The target is arginyl-tRNA-protein transferase, or a portion of it: MTEQTIKVVIVDDHQVVIDGFMARLQLEPDIDVIGTASNGIEALEVISQLDPDVILMDISMPIMNGIDATAQIKKQYPDAKVLMLTMHDNREYIMKVMQVGAMGYMLKEISAEKMVQAIKTVNQGATYFCETTSQTIFTQATVPISDPEVNPLSRREEGILKHVAQGLSSKQIAKALDISYRTVETHRQNIKHKLDLHSTAELAKYALEKGLVD

The starting design is a 92-residue minibinder with four helices: SRYEDLKFALFFAAMEFHNAQVEGGDSKAALKRFLEVMSFLADLSPEEEAQDLYDYYMELLEEAHENGEFLSPEDLVEIVDEFLERLEEIRQ

Predicted structure:
Amino acid sequence: MTEQTIKVVIVDDHQVVIDGFMARLQLEPDIDVIGTASNGIEALEVISQLDPDVILMDISMPIMNGIDATAQIKKQYPDAKVLMLTMHDNREYIMKVMQVGAMGYMLKEISAEKMVQAIKTVNQGATYFCETTSQTIFTQATVPISDPEVNPLSRREEGILKHVAQGLSSKQIAKALDISYRTVETHRQNIKHKLDLHSTAELAKYALEKGLVD
Amino acid sequence: SRYEDLKFALFFAAMEFHNAQVEGGDSKAALKRFLEVMSFLADLSPEEEAQDLYDYYMELLEEAHENGEFLSPEDLVEIVDEFLERLEEIRQ
Repeated sequence: MTEQTIKVVIVDDHQVVIDGFMARLQLEPDIDVIGTASNGIEALEVISQLDPDVILMDISMPIMNGIDATAQIKKQYPDAKVLMLTMHDNREYIMKVMQVGAMGYMLKEISAEKMVQAIKTVNQGATYFCETTSQTIFTQATVPISDPEVNPLSRREEGILKHVAQGLSSKQIAKALDISYRTVETHRQNIKHKLDLHSTAELAKYALEKGLVD
Repeated sequence: SRYEDLKFALFFAAMEFHNAQVEGGDSKAALKRFLEVMSFLADLSPEEEAQDLYDYYMELLEEAHENGEFLSPEDLVEIVDEFLERLEEIRQ
């Protein structure tokens, strides 16, 4: 039940920010801030000397920014666990964070409780992103184009369903579309799941009702 | 932009799949969600090549998962970057 102390290094070019994180973390018996750095070059030196479990890395720093620093850290220390710090939930930075191999990001103004959670999550090898999930972003991005209540199927899935309704077997569909039998079977499974249907007859009935075939 | 948001959703879904593999969650369900986002991105393109591209990655990922292959965050970032790069080439 007792957790070992997580060794943390904080990298930020503003001492006030470092001091703020240390004050927030000093009350946590499971976390030990073992070092700090003020830029990416110093961070590499501190990491080589102290071997931290988790690195809190500011994105916007002089000399070497946090994204470039993380890329170099991951190159030299592939198992390094970097959690990026940002002032804003900037989606452009989120992509860059993921592309350089960081374990996630958190807002600098996150609560102490959530900061501890993020550090523990990353230390365990899982990724941490603010409370936004892929499904939340996906749903928000698809509202102008598609209404899940109206048409849950992709164009490829509609094409598969159309051929099923025409009486073609999976082998015949594979030939007609020049794709593998396995791909056809996977699409049929996904269509059945999305529509909550269980038989070829039900698929064909759905296709007729939606006007996909004559 | 909506396309940029969908790319974020794809990266997040890939990382959620990784987390499911690490934490012993339902990695099959997480993989399905990852593939759904990928499929939707491909479907935004009218080109049939985009659907073929999705099919390639769907087969790759389903087979890796069935064989018990562990996909690291780095593996998944590479897969996502490659898919998006090829999709952008098709969109031009």

The site has two parts. Binder helix 1 lies along a mostly hydrophobic surface formed by target Met95, Met98, Phe129, Ile137 and Phe138, with polar contacts at Arg91, Thr127 and Ser134. Acidic residues on binder helices 2 and 3 meet a basic patch around target Arg155, Arg156 and Arg182. All structures and rankings here are computed predictions, and none has been confirmed by experiment. Each mutant is made from, and compared with, the best design so far, called the incumbent.

A42R ranks far lower than the starting design. Binder Ala42, on helix 2, has no consistent contact with the target, and the mutant cannot be placed reliably. A long, charged side chain may disturb the binder's packing or be repelled by the basic patch, but the contacts do not settle the cause.

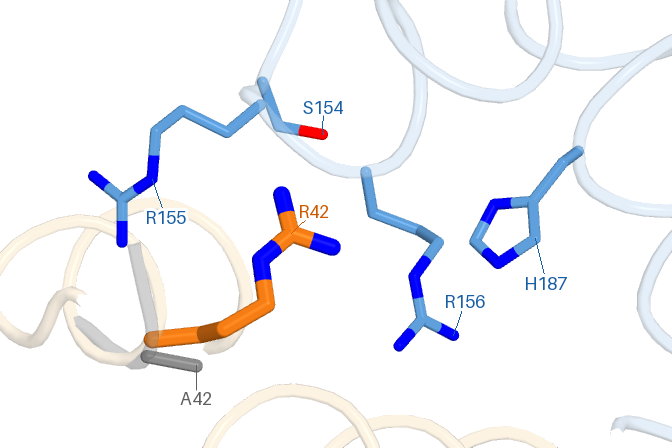
A42R overlaid on the earlier pose, with the old side chain gray, the new one orange, and target Ser154, Arg155, Arg156 and His187 blue. In every panel, a dashed line is a polar contact in that particular model; the text follows the consensus of the predictions, so the two can differ.

E16R ranks lower. Binder Glu16 hydrogen-bonds to both the backbone and side chain of target Ser134, whereas the mutant's position on the target is uncertain. A carboxylate accepts hydrogen bonds and arginine's side chain donates them, so the substitution probably breaks this pairing.

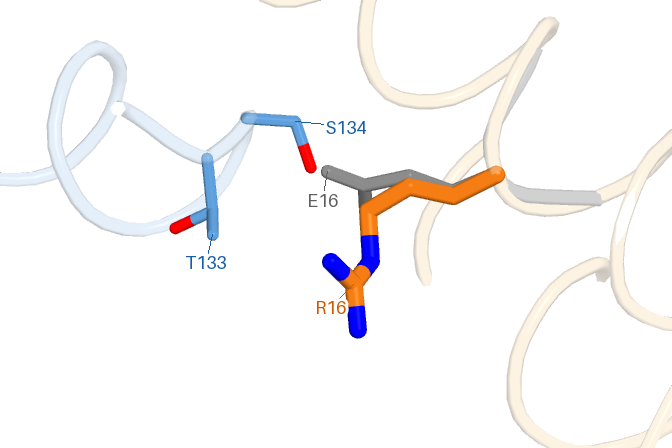
E16R overlaid on the earlier pose, beside target Thr133 and Ser134.

With A9F, the design ranks lower. Binder Ala9 sits against target Ile137 and Phe138, and no dependable arrangement emerges with phenylalanine there. The surroundings are hydrophobic, but they seem to leave too little room for a ring.

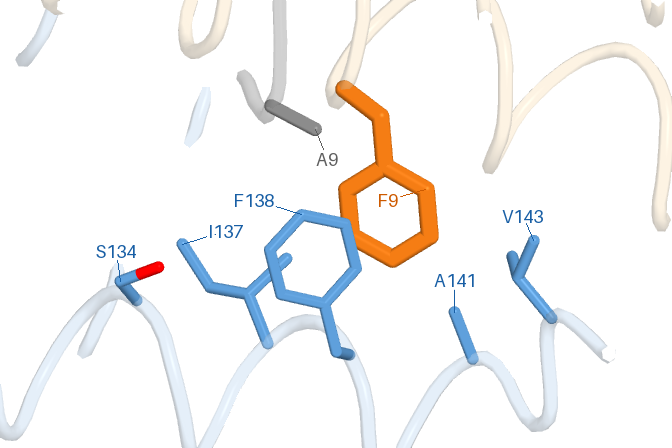
A9F near target Ile137, Phe138 and Ala141.

The double mutant D5N/E63K ranks lower, so the starting design remains the incumbent. Neutral asparagine cannot reproduce the salt bridge from binder Asp5 to target Arg91, and lysine puts a positive charge where binder Glu63 grazes target Arg182. Either could hurt, but the mutant's placement is too uncertain to show new contacts.

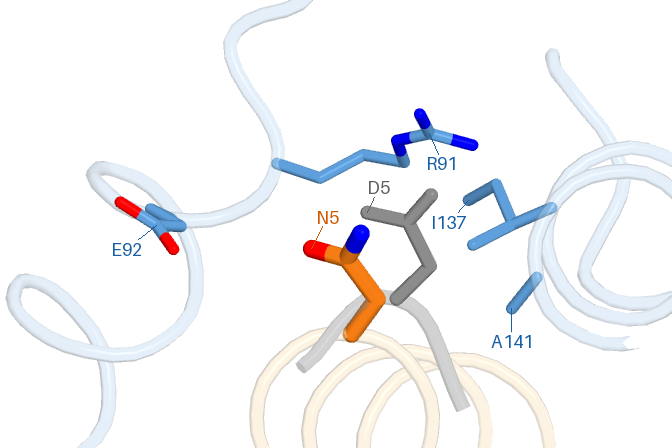
D5N near target Arg91 and Glu92.

F11Y ranks higher and becomes the incumbent. Binder Tyr11 keeps the ring's packing against target Met95 and Met98 and adds a hydrogen bond to Gln99. The hydroxyl probably helps by reaching a polar partner at the edge of the hydrophobic surface. Elsewhere, binder Phe12 and Pro73 gain contacts with target Cys130 and Met103, respectively.

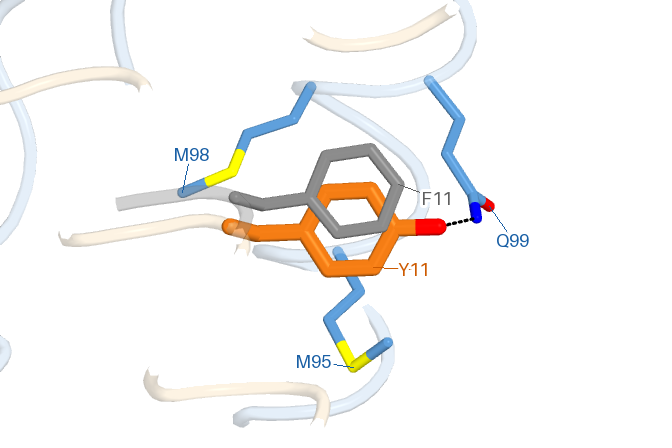
F11Y beside target Met95, Met98 and Gln99.

F8Y ranks about level with the incumbent and is not kept. Either ring at binder position 8 lies against target Arg91, Ile94, Met95 and Ile137. The chemical change is the same as at position 11, but here the hydroxyl finds no hydrogen-bond partner on the target, which may explain the difference.

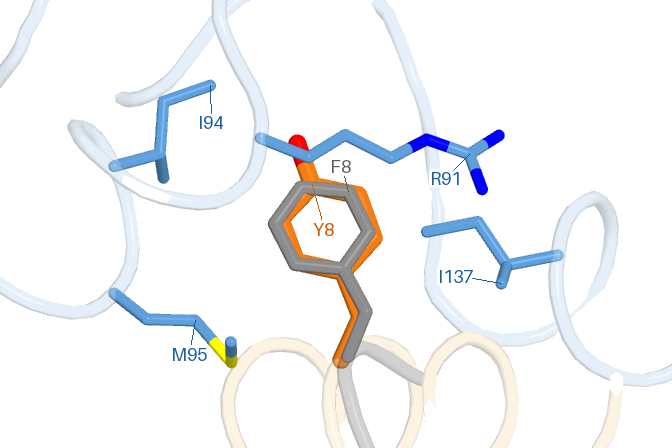
F8Y among target Arg91, Ile94, Met95 and Ile137.

E23L/F40A ranks higher, and both substitutions carry forward. Binder Leu23 touches target Ala126 as glutamate did, offering a nonpolar match to its methyl group. At binder position 40, the ring's contacts with target Phe138 and Thr142 give way to an alanine contact with Ile145, and helix 1 loses some packing. Better matching at 23 or relief of crowding at 40 could be responsible, as neither is tested alone.

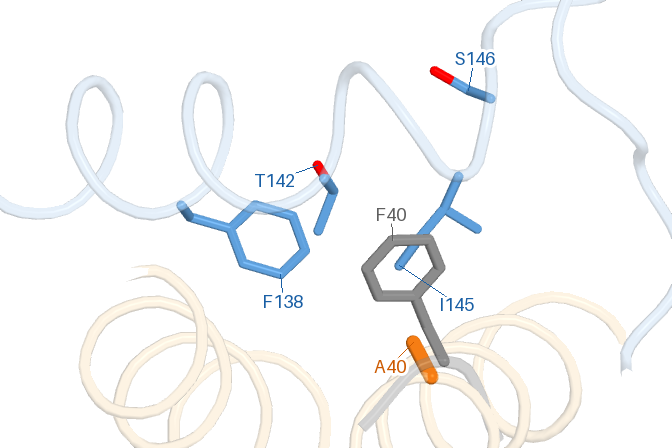
F40A near target Phe138, Thr142 and Ile145.

The triple mutant F12M/R33Q/E89R ranks higher and takes over as incumbent. Binder Met12 retains phenylalanine's contacts with target Met98, Phe129 and Phe138, perhaps fitting more easily because it is flexible. Binder Gln33 reaches target Phe138, where arginine made no lasting contact, while position 89 stays out of the interface. Helix 4 also engages, with binder Val77 against target Met98 and Gln99, and binder Asp81 hydrogen-bonded to that glutamine. The credit cannot be assigned to any one substitution.

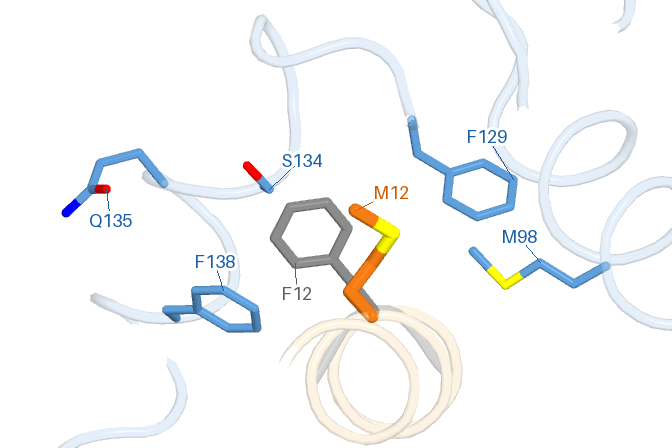
F12M among target Met98, Phe129 and Phe138.

V22I/E74K leaves the ranking essentially unchanged, and the incumbent stays. Binder Ile22 covers target Gly125 and Ala126 just as valine does. Binder Glu74 loses its salt bridge to target Lys74 on becoming lysine, so that bridge may be dispensable or offset by contacts gained elsewhere.

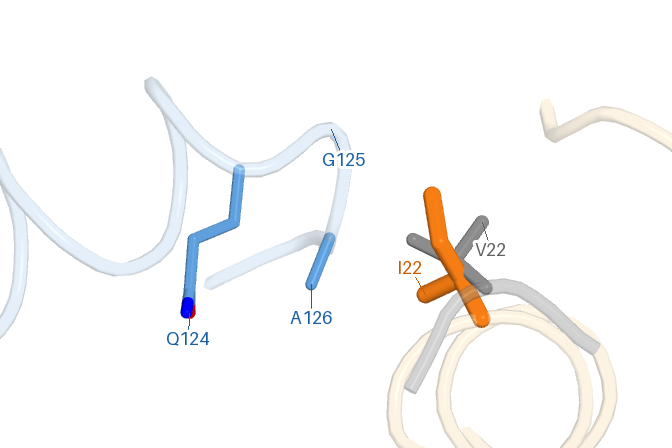
V22I beside target Gln124, Gly125 and Ala126.

N19D ranks higher and is adopted. Like asparagine, binder Asp19 rests on target Ala126 and Thr127 and hydrogen-bonds to the backbone and side chain of Thr127. A charged acceptor may strengthen those bonds, although the unchanged partners do not themselves explain the gain. Packing also shifts elsewhere, with binder Leu6 meeting target Phe138 and binder Lys7 meeting target Met95.

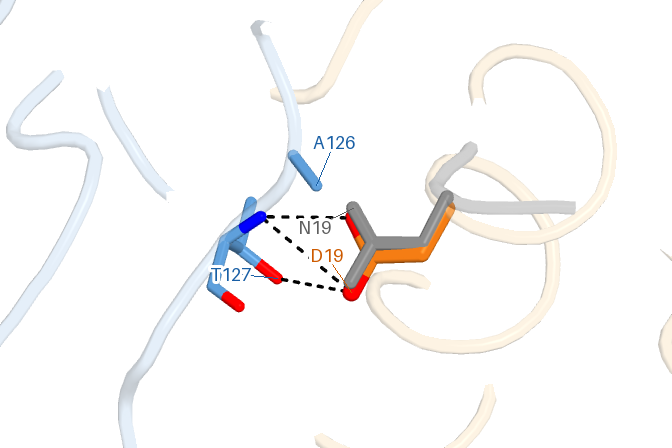
N19D beside target Ala126 and Thr127.

H18L/E74Q ranks lower than this new incumbent. Binder His18 hydrogen-bonds to the backbone of target Gly125, whereas leucine has no polar side-chain group and only brushes the surface. Binder Gln74 gives up the salt bridge to target Lys74. Because that bridge was lost without evident cost in V22I/E74K, histidine is the likelier loss to matter, though it is not isolated here.

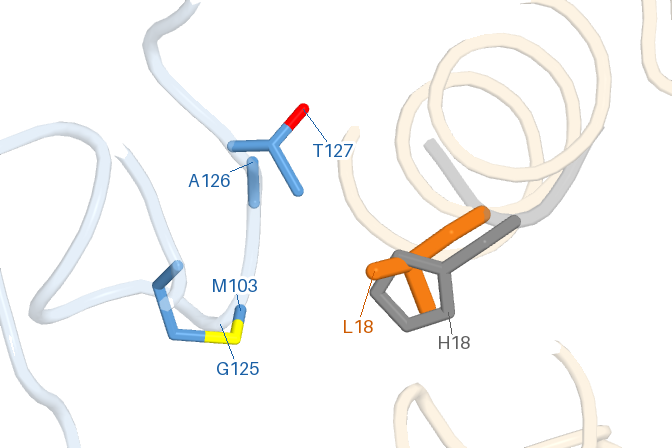
H18L near target Met103, Gly125 and Thr127.

For A9E/Y11A, the rank is far lower. Binder Ala11 still touches target Met95 and Met98, but lacks the ring's broad surface and the hydrogen bond to Gln99. Binder Glu9 remains against target Ile137, bringing a charge to a hydrophobic spot. Both changes plausibly hurt: a residue can keep its neighbours and still suit them poorly.

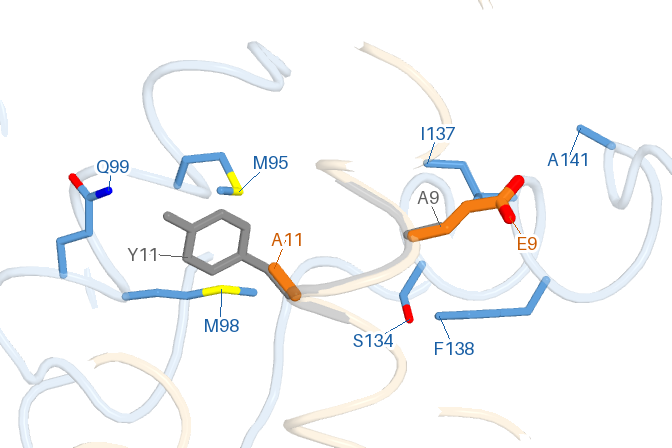
A9E/Y11A with target Met95, Met98, Gln99 and Ile137.

E36W ranks about the same and is set aside. Binder Glu36 touches target Phe138; tryptophan keeps that contact, extends to target Pro152 and Lys194, and hydrogen-bonds to the Pro152 backbone. Binder Glu48 also gains a salt bridge to target Arg156. Why these additions bring no advantage is unclear from the contacts.

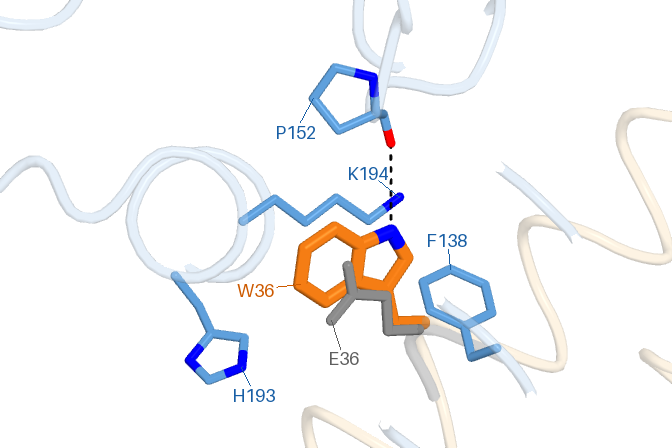
E36W near target Phe138, Pro152 and Lys194.

A40P/Q51D roughly ties with the incumbent, which is retained. Proline at binder position 40 touches target Phe138, as alanine now does. Binder Asp51 keeps glutamine's contact with target Arg156 and adds a salt bridge to Arg155. That arginine already pairs with binder Asp43, so another acid may add little, or proline's strain on the helix may cancel a benefit.

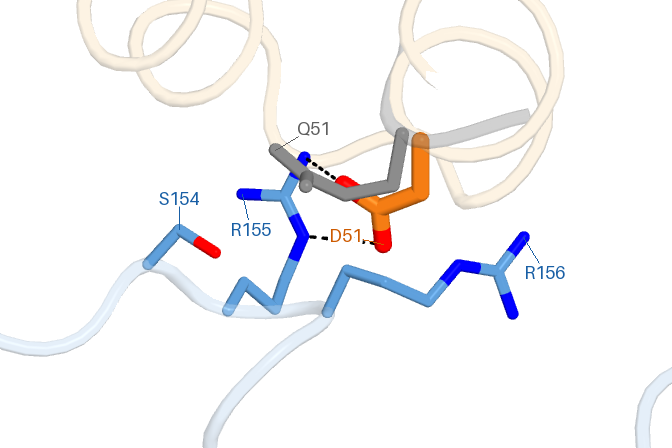
Q51D beside target Ser154, Arg155 and Arg156.

L6N/E16A/D81T ranks far lower than the incumbent. On helix 1, binder Asn6 loses leucine's packing against target Phe138 and Ala141, a nonpolar spot that an amide probably suits poorly, and binder Ala16 loses the hydrogen bonds to target Ser134. On helix 4, binder Thr81 loses the hydrogen bond to target Gln99. The result agrees with E16R, but the three losses cannot be separated.

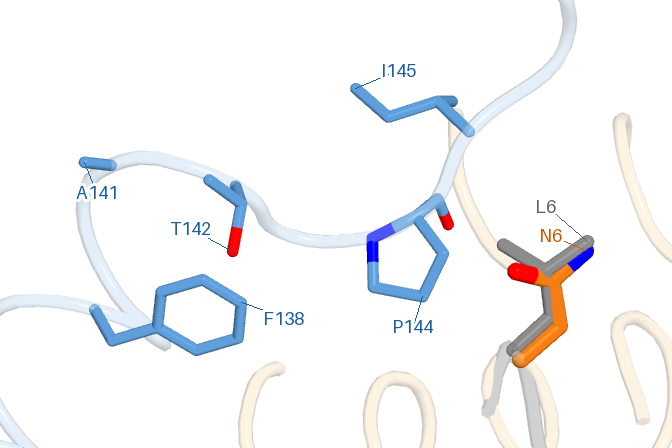
L6N near target Phe138, Ala141 and Ile145.

E63D/E66W ranks neither appreciably higher nor lower and is not carried forward. Tryptophan removes the salt bridge from binder Glu66 to target Arg182 and finds no stable partner. Meanwhile, binder Asp63 forms a bridge to the same arginine, which Glu63 only skimmed. One acid appears to stand in for the other.

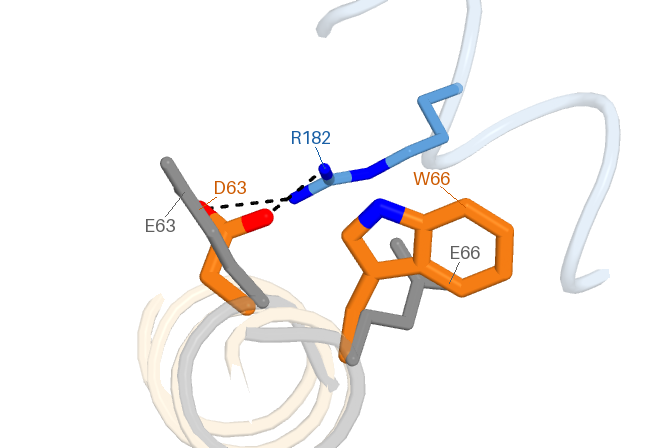
E63D/E66W beside target Arg182.

M12W/M15L/E36W ranks far lower. Binder Met12, which in the incumbent lies against target Cys130 and Ser134, becomes a bulky ring touching target Met98, Ser134, Gln135 and Phe138. Binder Leu15 keeps methionine's contacts with target Met98 and Phe129 but loses Thr127, and binder position 36 moves from target Phe138 to Ile145 and Lys194. Since E36W alone is neutral, suspicion falls on replacing the flexible methionines, although the two tryptophans might also interfere with each other.

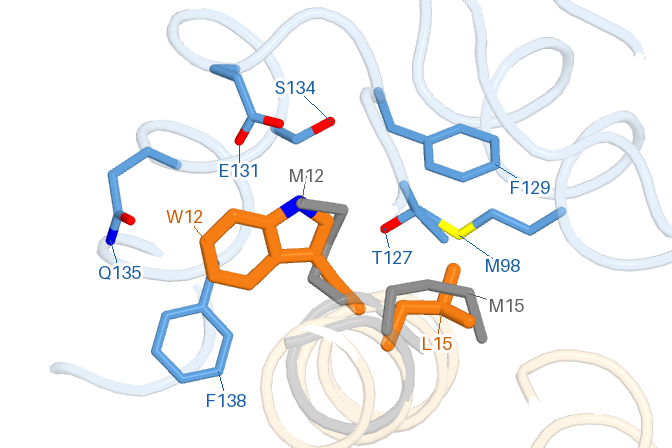
M12W/M15L with target Met98, Thr127, Phe129, Ser134 and Phe138.

The best design overall carries F11Y/F12M/N19D/E23L/R33Q/F40A/E89R, ranks far higher than the start and has a confidently predicted interface: SRYEDLKFALYMAAMEFHDAQVLGGDSKAALKQFLEVMSALADLSPEEEAQDLYDYYMELLEEAHENGEFLSPEDLVEIVDEFLERLERIRQ

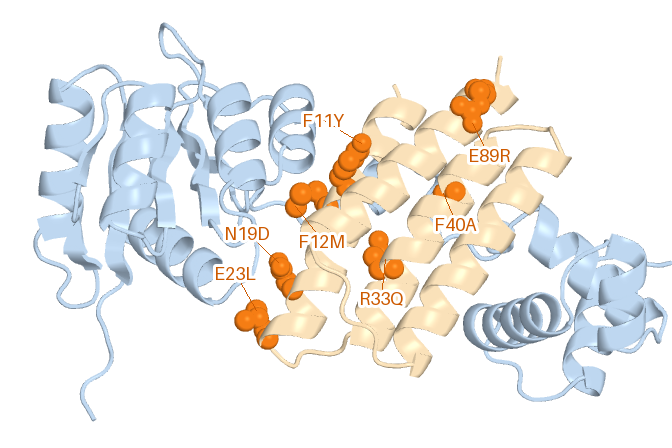
The final complex, with the target pale blue, the binder pale orange and the substituted side chains as orange spheres.

The predictions favor a binder whose helix 1 matches the target's hydrophobic surface and its polar rim. On the binder, that means leucine at 6, an aromatic ring at 8, a small alanine at 9 and flexible methionines at 12 and 15. Around them, binder Tyr11, Glu16, His18 and Asp19 hydrogen-bond to target Gln99, Ser134, Gly125 and Thr127, respectively, and binder Asp5 pairs with target Arg91. Binder Asp43, Asp52, Asp55 and an acid at 63 or 66 complement the basic patch, though the first three are never varied.

Several of these preferences rest on combined substitutions, as does the support for binder Leu23, Gln33 and Ala40. Within that limit, the predictions argue against bulk or charge at 9, arginine at 16 or 42, replacing both methionines with less flexible residues, and stripping helix 1 of its hydrogen-bonding side chains.